Side-chain replacements in a minibinder against a wasp RGS domain protein

The target was an RGS domain-containing protein from Vespidae, the wasp family, and its sequence may represent only one domain. The site was largely helical and spanned two segments of the chain, with a hydrophobic patch and many charged and polar side chains.

Target sequence: MQAPLSRRTIGCIGKCTSGLKREELDQITDNITKTLTHPRGRQIFRRYLEQRNLRDNLECLDLYETCSEFIAKEQNTSSKDFNLESLTNDVTRMKELLEDLDGVPQIDLALLERFNDALNSESRITMLAVLENTRERLKDHLRRVHGSFKRYASEPCPISK

The starting design, a 78-residue minibinder: SSEDLDDELEELFREFQYELVKILEKQGLGERAEENYDEFVQLKKEIREEQWNDPNADEETLEEYRERLREFVDKVAQ

Predicted starting complex, target first:
């Protein structure tokens, strides 16, 4: 059962339990790029989106994280150890997820055609380029809600129970 | 503001990445192209870290990054 005092939980979702000092919290919430590159920043941002029931932004964050994982996997492997099948499967999966995504105008038909071009090229470079472009477009969408999140993160936690 | 500079840097990266990929496609997408692409990815990571750690970063700093990216892409193109 959910604890009572949901109002206090909303005003302090995750930021009081982050283990970060105020100054550290302020820096990682300063902008969307800093928030998304810090694991605790992503955690707090996700909790904010969940508590506000921002479903489309949660899906966008999910895809941002998935896209980032696909890119990191490939970039942590030497190009001489490149596995075309593995990257092709990841790019195909990302395209399928993007086709089901609603409410993110930054993901348009031109981008989806670039996925087709990348898959037909069978090129590591072209596939990574389309994944990186996708990741940045997903970040651009999340920037729109980040302003409200930054304001939330700057507010003091409710203390007087 | 720092968000404006971060956004400008990522736009700069997108512009040069697009140009680089076109050059590599024209030259042939073999082992040399892969090495150049990996070097570009590493250059982006270095620049991001420099901007993150520079409390005085401004538009002049971005122009210095542009020059480094231009120099890299021009080297690959020759």
């Amino acid at each position: 059962m959910q604890a009572p005092l949901s109002r206090r939980t909303i005003g302090c979702i995750g930021k009081c339990t982050s283990g970060l000092k105020r100054e550290e919290l302020d820096q990682i919430t300063d902008n969307i790029t800093k928030t998304l590159t810090h694991p605790r920043g992503r955690q707090i941002f996700r909790r904010y989106l969940e508590q506000r029931n921002l479903r489309d932004n949660l899906e966008c964050l999910d895809l941002y994280e998935t896209c980032s994982e696909f890119i990191a996997k490939e970039q942590n492997t030497s190009s001489k150890d490149f596995n075309l099948e593995s990257l092709t499967n990841d790019v195909t999966r990302m395209k399928e997820l993007l086709e089901d995504l609603d409410g993110v105008p930054q993901i348009d038909l031109a981008l989806l055609e670039r996925f087709n071009d990348a898959l037909n090229s069978e090129s590591r470079i072209t596939m990574l380029a389309v994944l990186e472009n996708t990741r940045e477009r997903l970040k651009d969408h999340l920037r729109r809600v980040h302003g409200s999140f930054k304001r939330y993160a700057s507010e003091p936690c409710p203390i007087s129970k | 503001s720092s968000e404006d500079l971060d956004d400008e840097l990522e736009e700069l990266f997108r512009e040069f990445q697009y140009e680089l990929v076109k050059i590599l496609e024209k030259q042939g997408l073999g082992e040399r192209a892969e090495e150049n692409y990996d070097e570009f990815v590493q250059l982006k990571k270095e620049i991001r870290e420099e901007q993150w750690n520079d409390p005085n970063a401004d538009e002049e700093t971005l122009e210095e990054y542009r020059e480094r990216l231009r120099e890299f892409v021009d080297k690959v193109a020759q």

All structures and all gains or losses in binding were computational predictions, and none was checked by experiment. Each trial made one or more replacements in the binder and was compared with the parent sequence, meaning the best design up to that point.

Trial 1 made the replacement Q17K in the binder's first helix, where Gln17 only brushed the target's Ala129 and Glu132. The variant was far inferior by the score. No reliable binding arrangement was predicted, and such light original contacts did not explain so large a loss.

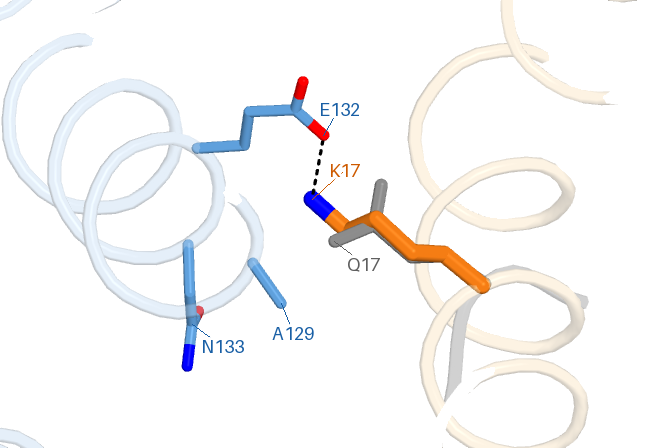
Q17K near target Ala129, Glu132 and Asn133, with the old side chain gray, the new one orange and target residues blue. Each close-up shows one of several predicted models, with close polar atoms joined by dashes; a bond that most other predictions lack is treated as absent in the text.

Trial 2 combined L24I+E34Q. Binder Leu24 grazed target Ile125, while Glu34, in the second helix, rested against target Arg124 and Ile125 and formed a salt bridge with the arginine. By the score, the pair was far inferior. The model could not place this binder with confidence. Removing the charge that paired with Arg124 may have contributed, but the two effects could not be separated.

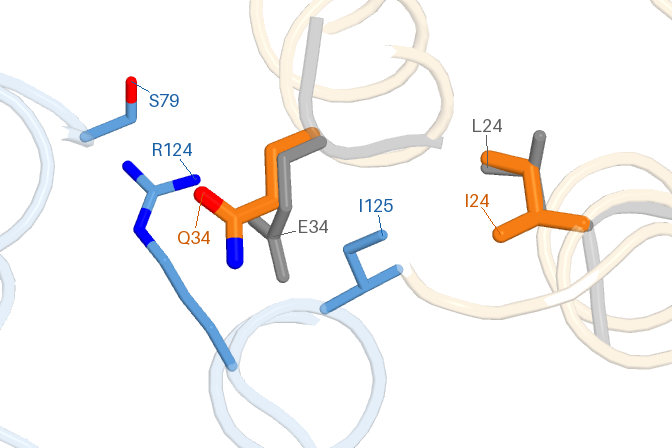
L24I+E34Q with target Ser79, Arg124 and Ile125.

Trial 3 introduced E3K+D7Q in the first helix. Glu3 had leaned on target Asn31, and Asp7 had formed a salt bridge with target Arg143. This design proved far superior by the score and became the parent sequence. Lys3 found no steady partner, while Gln7 lay against Arg143. Binder Asp6 took up the salt bridge to that arginine and traded its hydrogen bond with target Asn31 for one with Thr33. Binder Glu10 gained contact with target Lys139, although Ser2 and Val21 lost their contacts. The rearrangement around Arg143 may have driven the gain, but this trial alone could not credit either replacement.

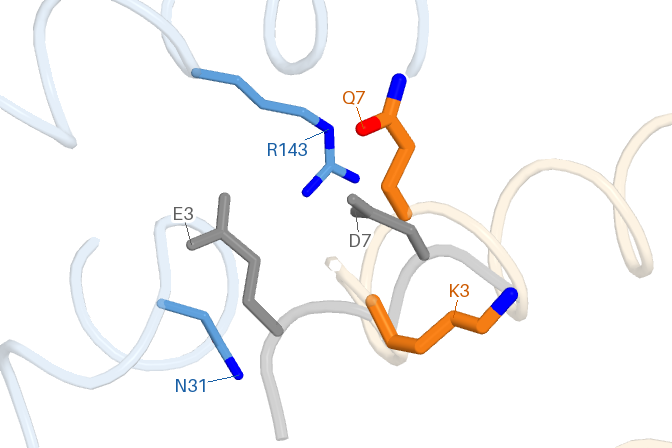
E3K+D7Q with target Asn31 and Arg143.

Trial 4 tested L24G, at a leucine that in the current parent sequence sat against target Ile125. The result was inferior by the score. Gly24 made no lasting contact. Glycine offers no side chain to cover a hydrophobic neighbor and tends to destabilize helices, and either property could have mattered.

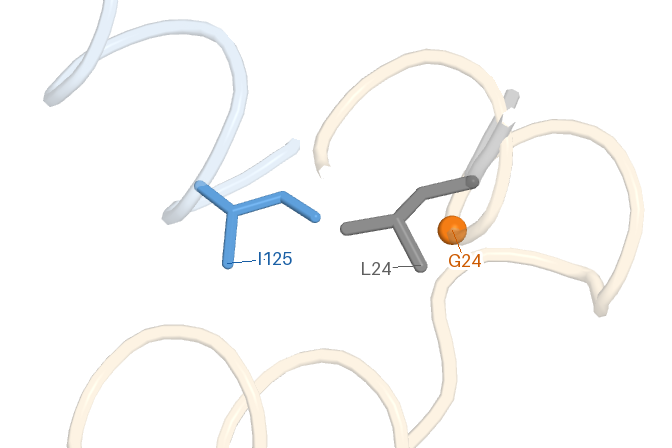
L24G beside target Ile125.

Trial 5 applied K3E, exchanging a lysine with no steady target contact for the original glutamate. It was superior by the score and was carried forward. Glu3 now nestled against target Asn31, Ile32 and Arg143, with a hydrogen bond to the Ile32 backbone and a salt bridge to Arg143. Binder Ser2 gained hydrogen bonds to target Asp30 and Asn31. An acid probably suited this spot because it could engage both the arginine and the backbone. The new parent sequence differed from the start only by D7Q, which identified that replacement as the useful part of trial 3.

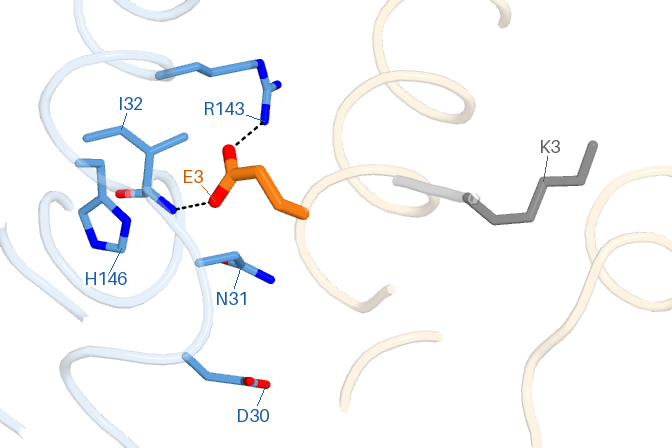
K3E with target Asp30, Asn31, Ile32, Arg143 and His146, the old binder overlaid on the new pose.

In trial 6 the replacement was D6L. Asp6 had touched target Asn31, hydrogen-bonded to Thr33 and paired with the charge of Arg143. Leucine was far inferior by the score. It only skimmed Asn31 and Thr33, the binder shifted, and the hydrogen bonds from binder Ser2 and Glu3 disappeared. Although similar to aspartate in shape, leucine cannot make its polar bonds, which probably held this end of the helix in place.

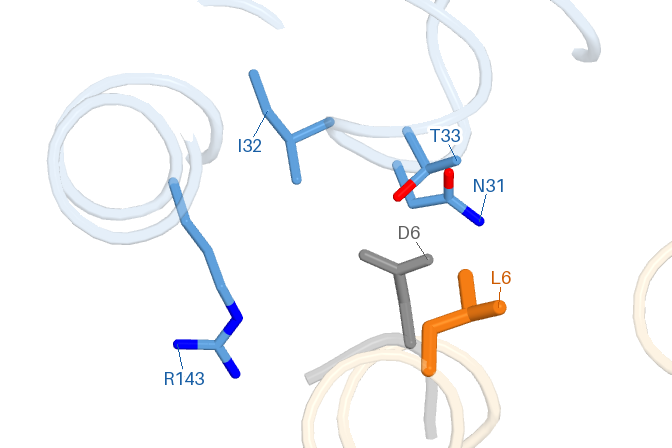
D6L with target Asn31, Ile32, Thr33 and Arg143.

Trial 7 used E34D to shorten the acid that lay against target Arg124 and Ile125. The score was essentially unchanged, and the parent sequence was retained. Asp34 kept both the salt bridge to Arg124 and the contact with Ile125, which binder Val21 now also touched. With the charge preserved, length seemed to matter little here.

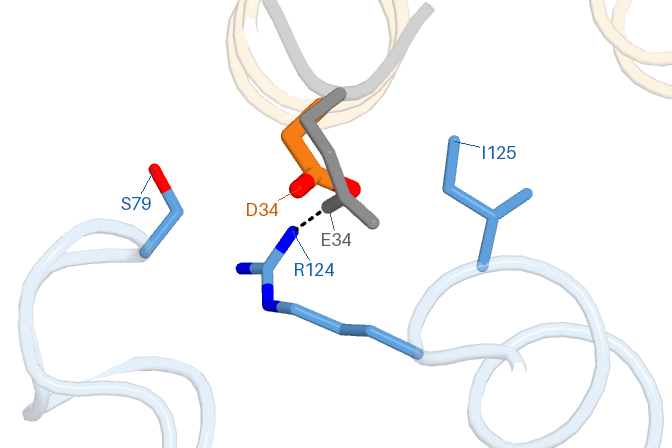
E34D with target Ser79, Arg124 and Ile125.

Trial 8 paired D6F+Y37S. Asp6 had engaged target Asn31, Thr33 and Arg143, while Tyr37 covered target Ile125 and Leu128. The combination came out far inferior by the score, and no dependable pose emerged. It removed a charged anchor at one end of the interface and a hydrophobic surface at the other, so either loss could have been responsible.

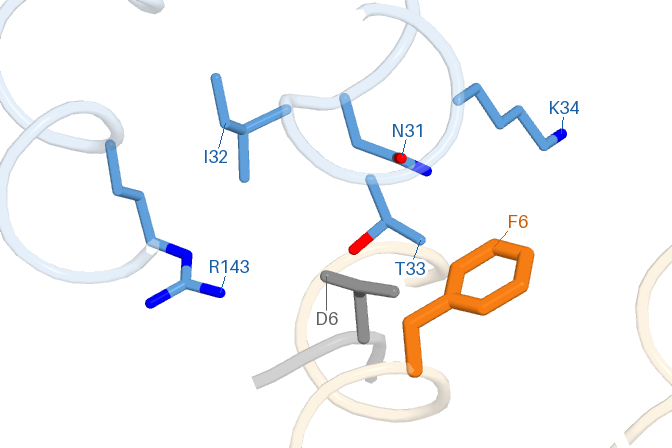
D6F, one of the two replacements, with target Asn31, Thr33, Lys34 and Arg143.

Trial 9 made E3Y+L24F. Glu3 had bonded to target Arg143 and the Ile32 backbone, and Leu24 had contacted target Ile125. By the score, this variant was far inferior. Phe24 still reached Ile125, but Tyr3 held no steady contact and binder Ser2 lost both hydrogen bonds. The visible damage was near position 3, although a cost from the larger ring at position 24 remained possible.

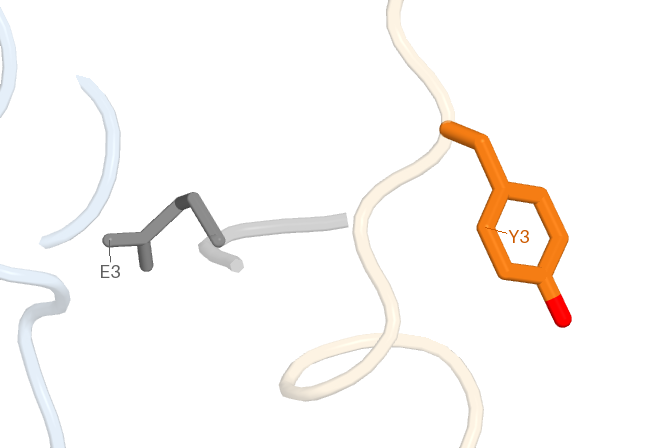
E3Y, with the old binder overlaid on the new pose and no target residue near enough to draw.

Trial 10 examined D6N, turning the acid beside target Asn31, Thr33 and Arg143 into an amide. The amide was inferior by the score. Asn6 still touched Asn31 and hydrogen-bonded to Thr33, but its link to Arg143 was now a hydrogen bond instead of a salt bridge. Binder Glu10 also stopped packing against target Lys139. Since size and shape were nearly preserved, the comparison suggested that the negative charge itself mattered.

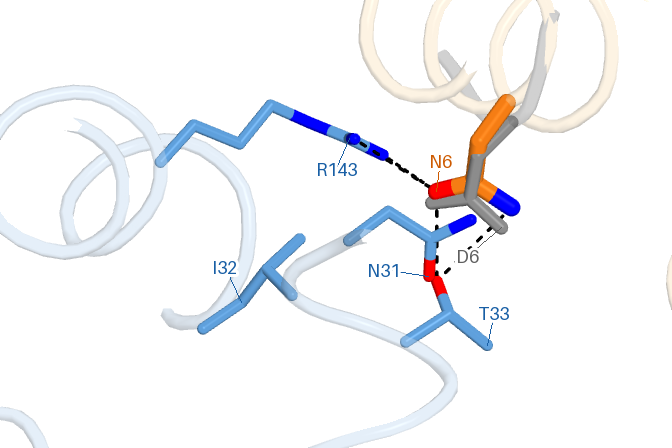
D6N with target Asn31, Ile32, Thr33 and Arg143.

Trial 11 introduced D6W+Q7W at two residues that both contacted target Arg143, with Asp6 also engaging Asn31 and Thr33. The design was far inferior by the score. The binder moved, leaving Trp6 without a steady partner and Trp7 against target Thr37, His38 and Pro39. Binder Val21 reached target Ala129, but Ser2 lost its hydrogen bonds and Glu3 left target Asn31. Two bulky rings apparently could not substitute for the polar network.

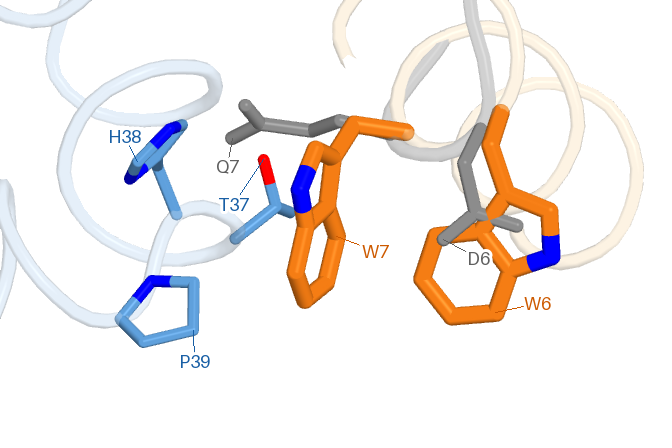
D6W+Q7W with target Thr37, His38 and Pro39, the old binder overlaid on the new pose.

Trial 12 tried D6S, again at the aspartate linking target Thr33 and Arg143. Serine was far inferior by the score. It only just reached Arg143, while binder Ser2 lost its hydrogen bonds and Glu3 its contact with target Asn31. Being polar was apparently insufficient. Serine lacked both the charge of aspartate and the reach that had let asparagine preserve the hydrogen bonds.

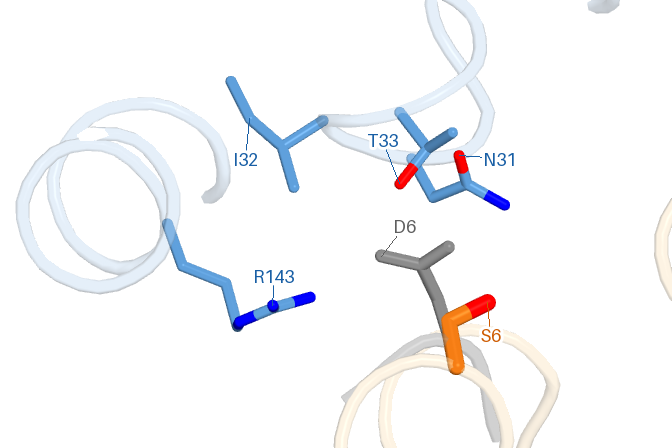
D6S with target Asn31, Ile32, Thr33 and Arg143.

Trial 13 made E3R at the glutamate that contacted target Asn31, Ile32 and Arg143. By the score, the reversal of charge was inferior. Arg3 had no persistent contact, and binder Ser2 lost its hydrogen bonds. Neighboring binder Asp4 formed a salt bridge with Arg143, without making up the loss. Like lysine, arginine probably could not reproduce what an acid did here.

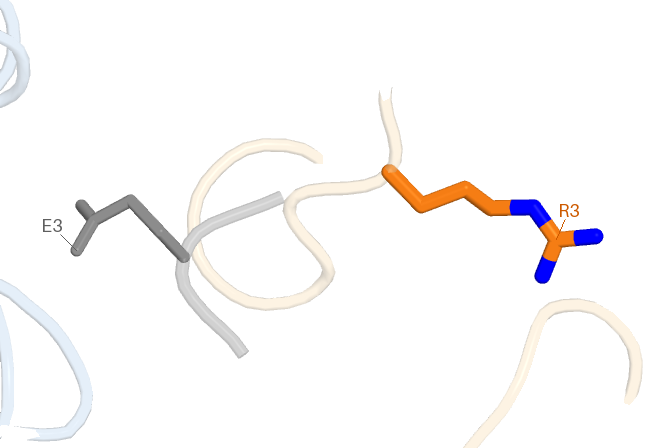
E3R, with the old binder overlaid on the new pose and no target residue near enough to draw.

Trial 14 combined E3V+K44R. Glu3 had bonded to target Ile32 and Arg143, and Lys44 had formed a salt bridge with target Glu132. The outcome was inferior by the score. Val3 did not engage the target, and binder Ser2 again lost its hydrogen bonds. Arg44 kept the bridge to Glu132 but lay near the like charge of target Arg135. Either the missing acid or this possible repulsion could have contributed.

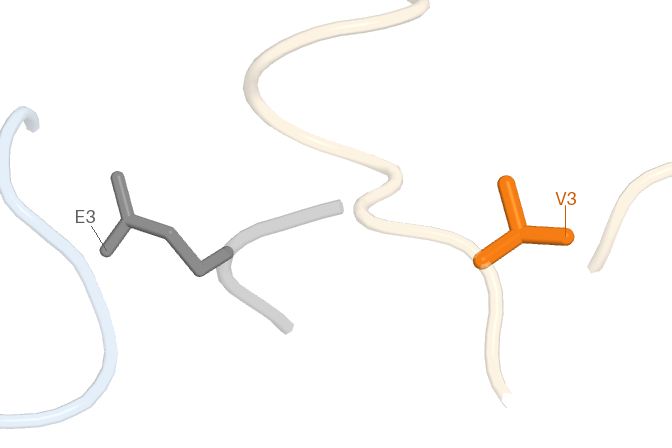
E3V, with the old binder overlaid on the new pose and no target residue near enough to draw.

Trial 15 tested E3Y alone, removing the glutamate that bonded to target Ile32 and Arg143. This was inferior by the score. Tyr3 again lacked a steady partner, and binder Ser2 lost its hydrogen bonds, consistent with a need for the acid. The setback was smaller than in trial 9, suggesting that L24F had added a cost there despite its contact with target Ile125.

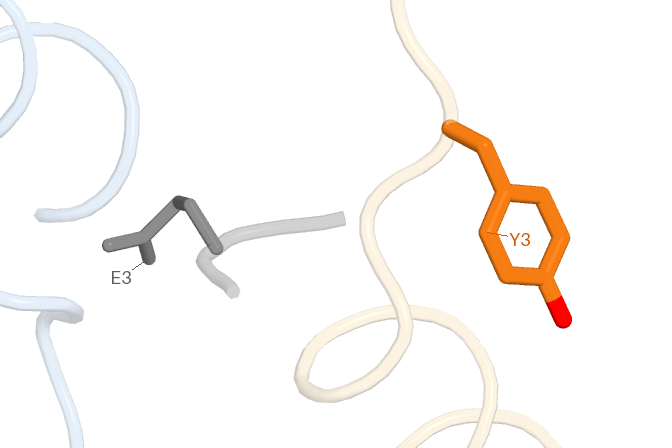
E3Y alone, with the old binder overlaid on the new pose and no target residue near enough to draw.

Trial 16 made E10D, shortening a glutamate that lay against target Lys139 and formed a salt bridge with it. Aspartate was superior by the score, and this design became the parent sequence. Asp10 formed salt bridges with both Lys139 and Arg143, despite sitting against the like-charged target Glu136. Binder Glu3 added a backbone hydrogen bond to Arg143, Gln7 bonded to target Asp140, and Val21 touched target Ile125, while Trp52 left target Thr33 and Thr37. The shorter side chain probably placed its charge where both basic residues could share it.

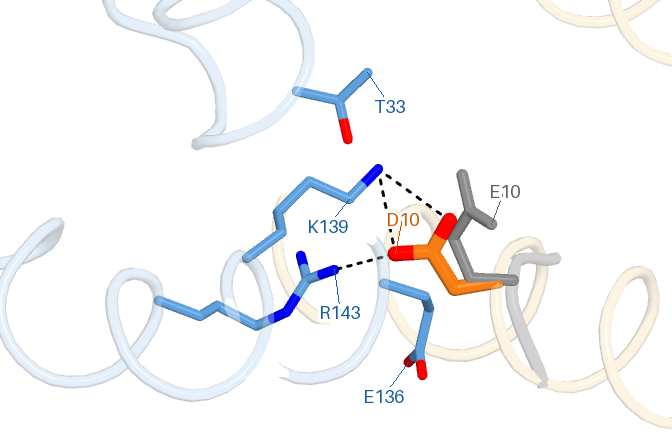
E10D with target Thr33, Glu136, Lys139 and Arg143.

Trial 17 applied D38Q to an aspartate that formed a salt bridge with target Arg124. By the score, the two designs were about equal, so the parent sequence stayed. Gln38 only grazed Arg124 and Leu128, and the Glu3 backbone bond and Val21 contact gained in trial 16 were lost. The bridge seemed dispensable, perhaps because binder Glu34 also paired with Arg124.

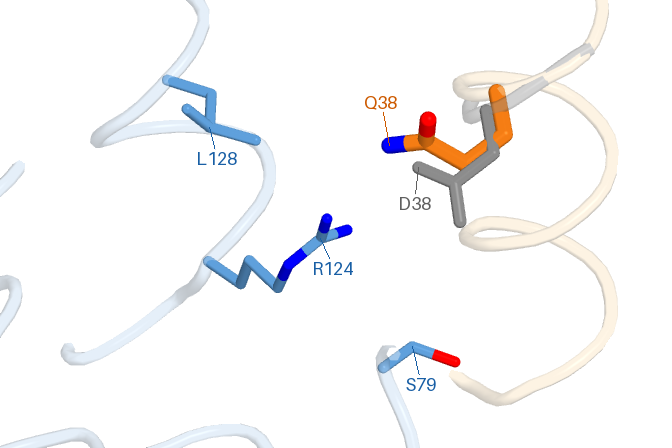
D38Q with target Ser79, Arg124 and Leu128.

Trial 18 introduced E3P. By now Glu3 touched target Asn31 and bonded to Ile32, Arg143 and His146. Proline proved inferior by the score. It made only glancing contact with target Asp30, Arg143 and Lys150. Binder Ser2 and Gln7 lost their hydrogen bonds, although Trp52 regained target Thr33 and Thr37. Proline is often tolerated at the start of a helix, so the missing carboxylate was the likelier cause.

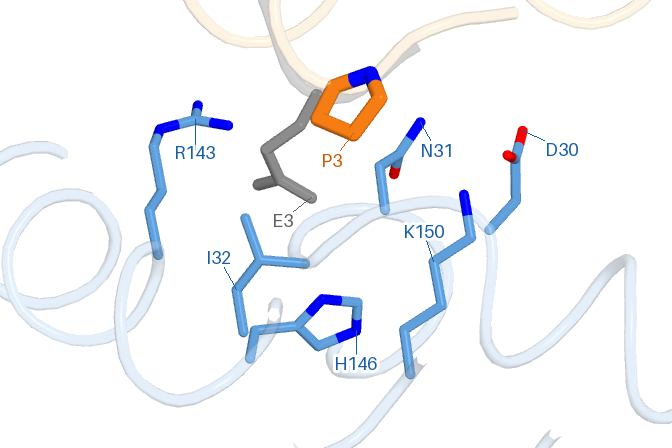
E3P with target Asp30, Asn31, Ile32, Arg143, His146 and Lys150.

Trial 19 made D10Y, at the aspartate that sat beside target Glu136 and bridged Lys139 and Arg143. The variant was inferior by the score. Tyr10 lay against target Glu136 and Asp140, but both salt bridges were gone, as were the Glu3 backbone bond and the Gln7 hydrogen bond. Binder Tyr37 gained a hydrogen bond to target Glu132, while Arg14 came near the like charge of target Arg137. Removing the clash of charges with Glu136 apparently did not repay the loss of two charged partners.

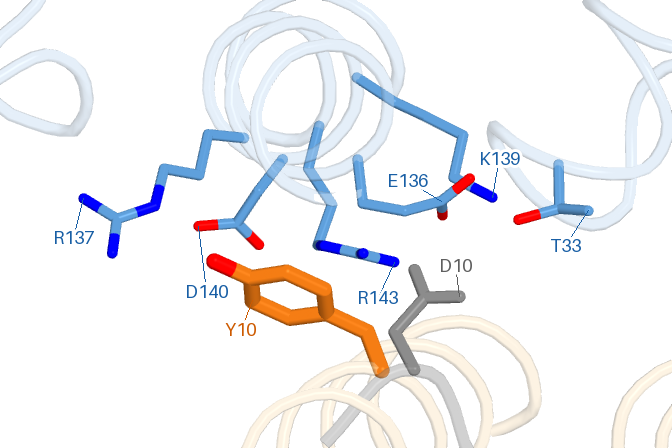
D10Y with target Glu136, Lys139, Asp140 and Arg143.

The best design overall was that of trial 16, carrying D7Q+E10D. It was far superior to the start by the score, and its interface was predicted with confidence.

Final sequence: SSEDLDQELDELFREFQYELVKILEKQGLGERAEENYDEFVQLKKEIREEQWNDPNADEETLEEYRERLREFVDKVAQ

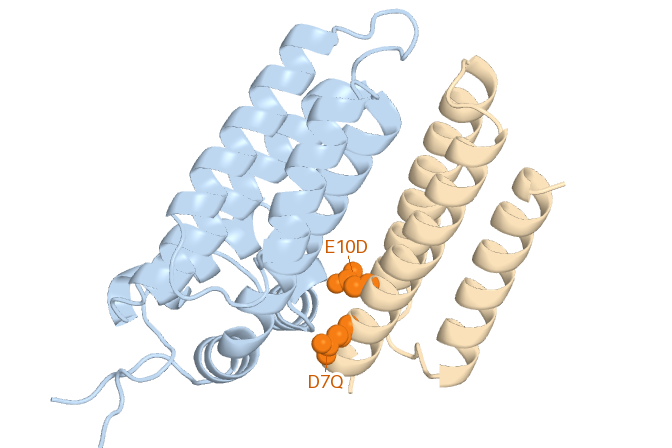
The whole final complex, with the target pale blue, the binder pale orange and side chains that differ from the start as orange spheres.

Above all, the predictions favored a well-placed group of acids on the binder's first helix, facing target Arg143. Glu3 also bonded to the target's Ile32 backbone, Asp6 to Thr33, and Asp10 to Lys139, with aspartate preferred to glutamate at position 10. More negative charge was not always better, since position 7 favored neutral glutamine, which could lie against Arg143 and bond to target Asp140.

Farther along, binder Val21 and Tyr37 covered the hydrophobic patch of target Ile125 and Leu128, and Lys44 paired with target Glu132, though none was tested alone. Either acid served at position 34 opposite target Arg124, and position 38 tolerated glutamine. The predictions favored keeping Gln17 over lysine and Leu24 over glycine. They argued against basic, aromatic or proline residues at position 3, uncharged residues at position 6, and tyrosine at position 10.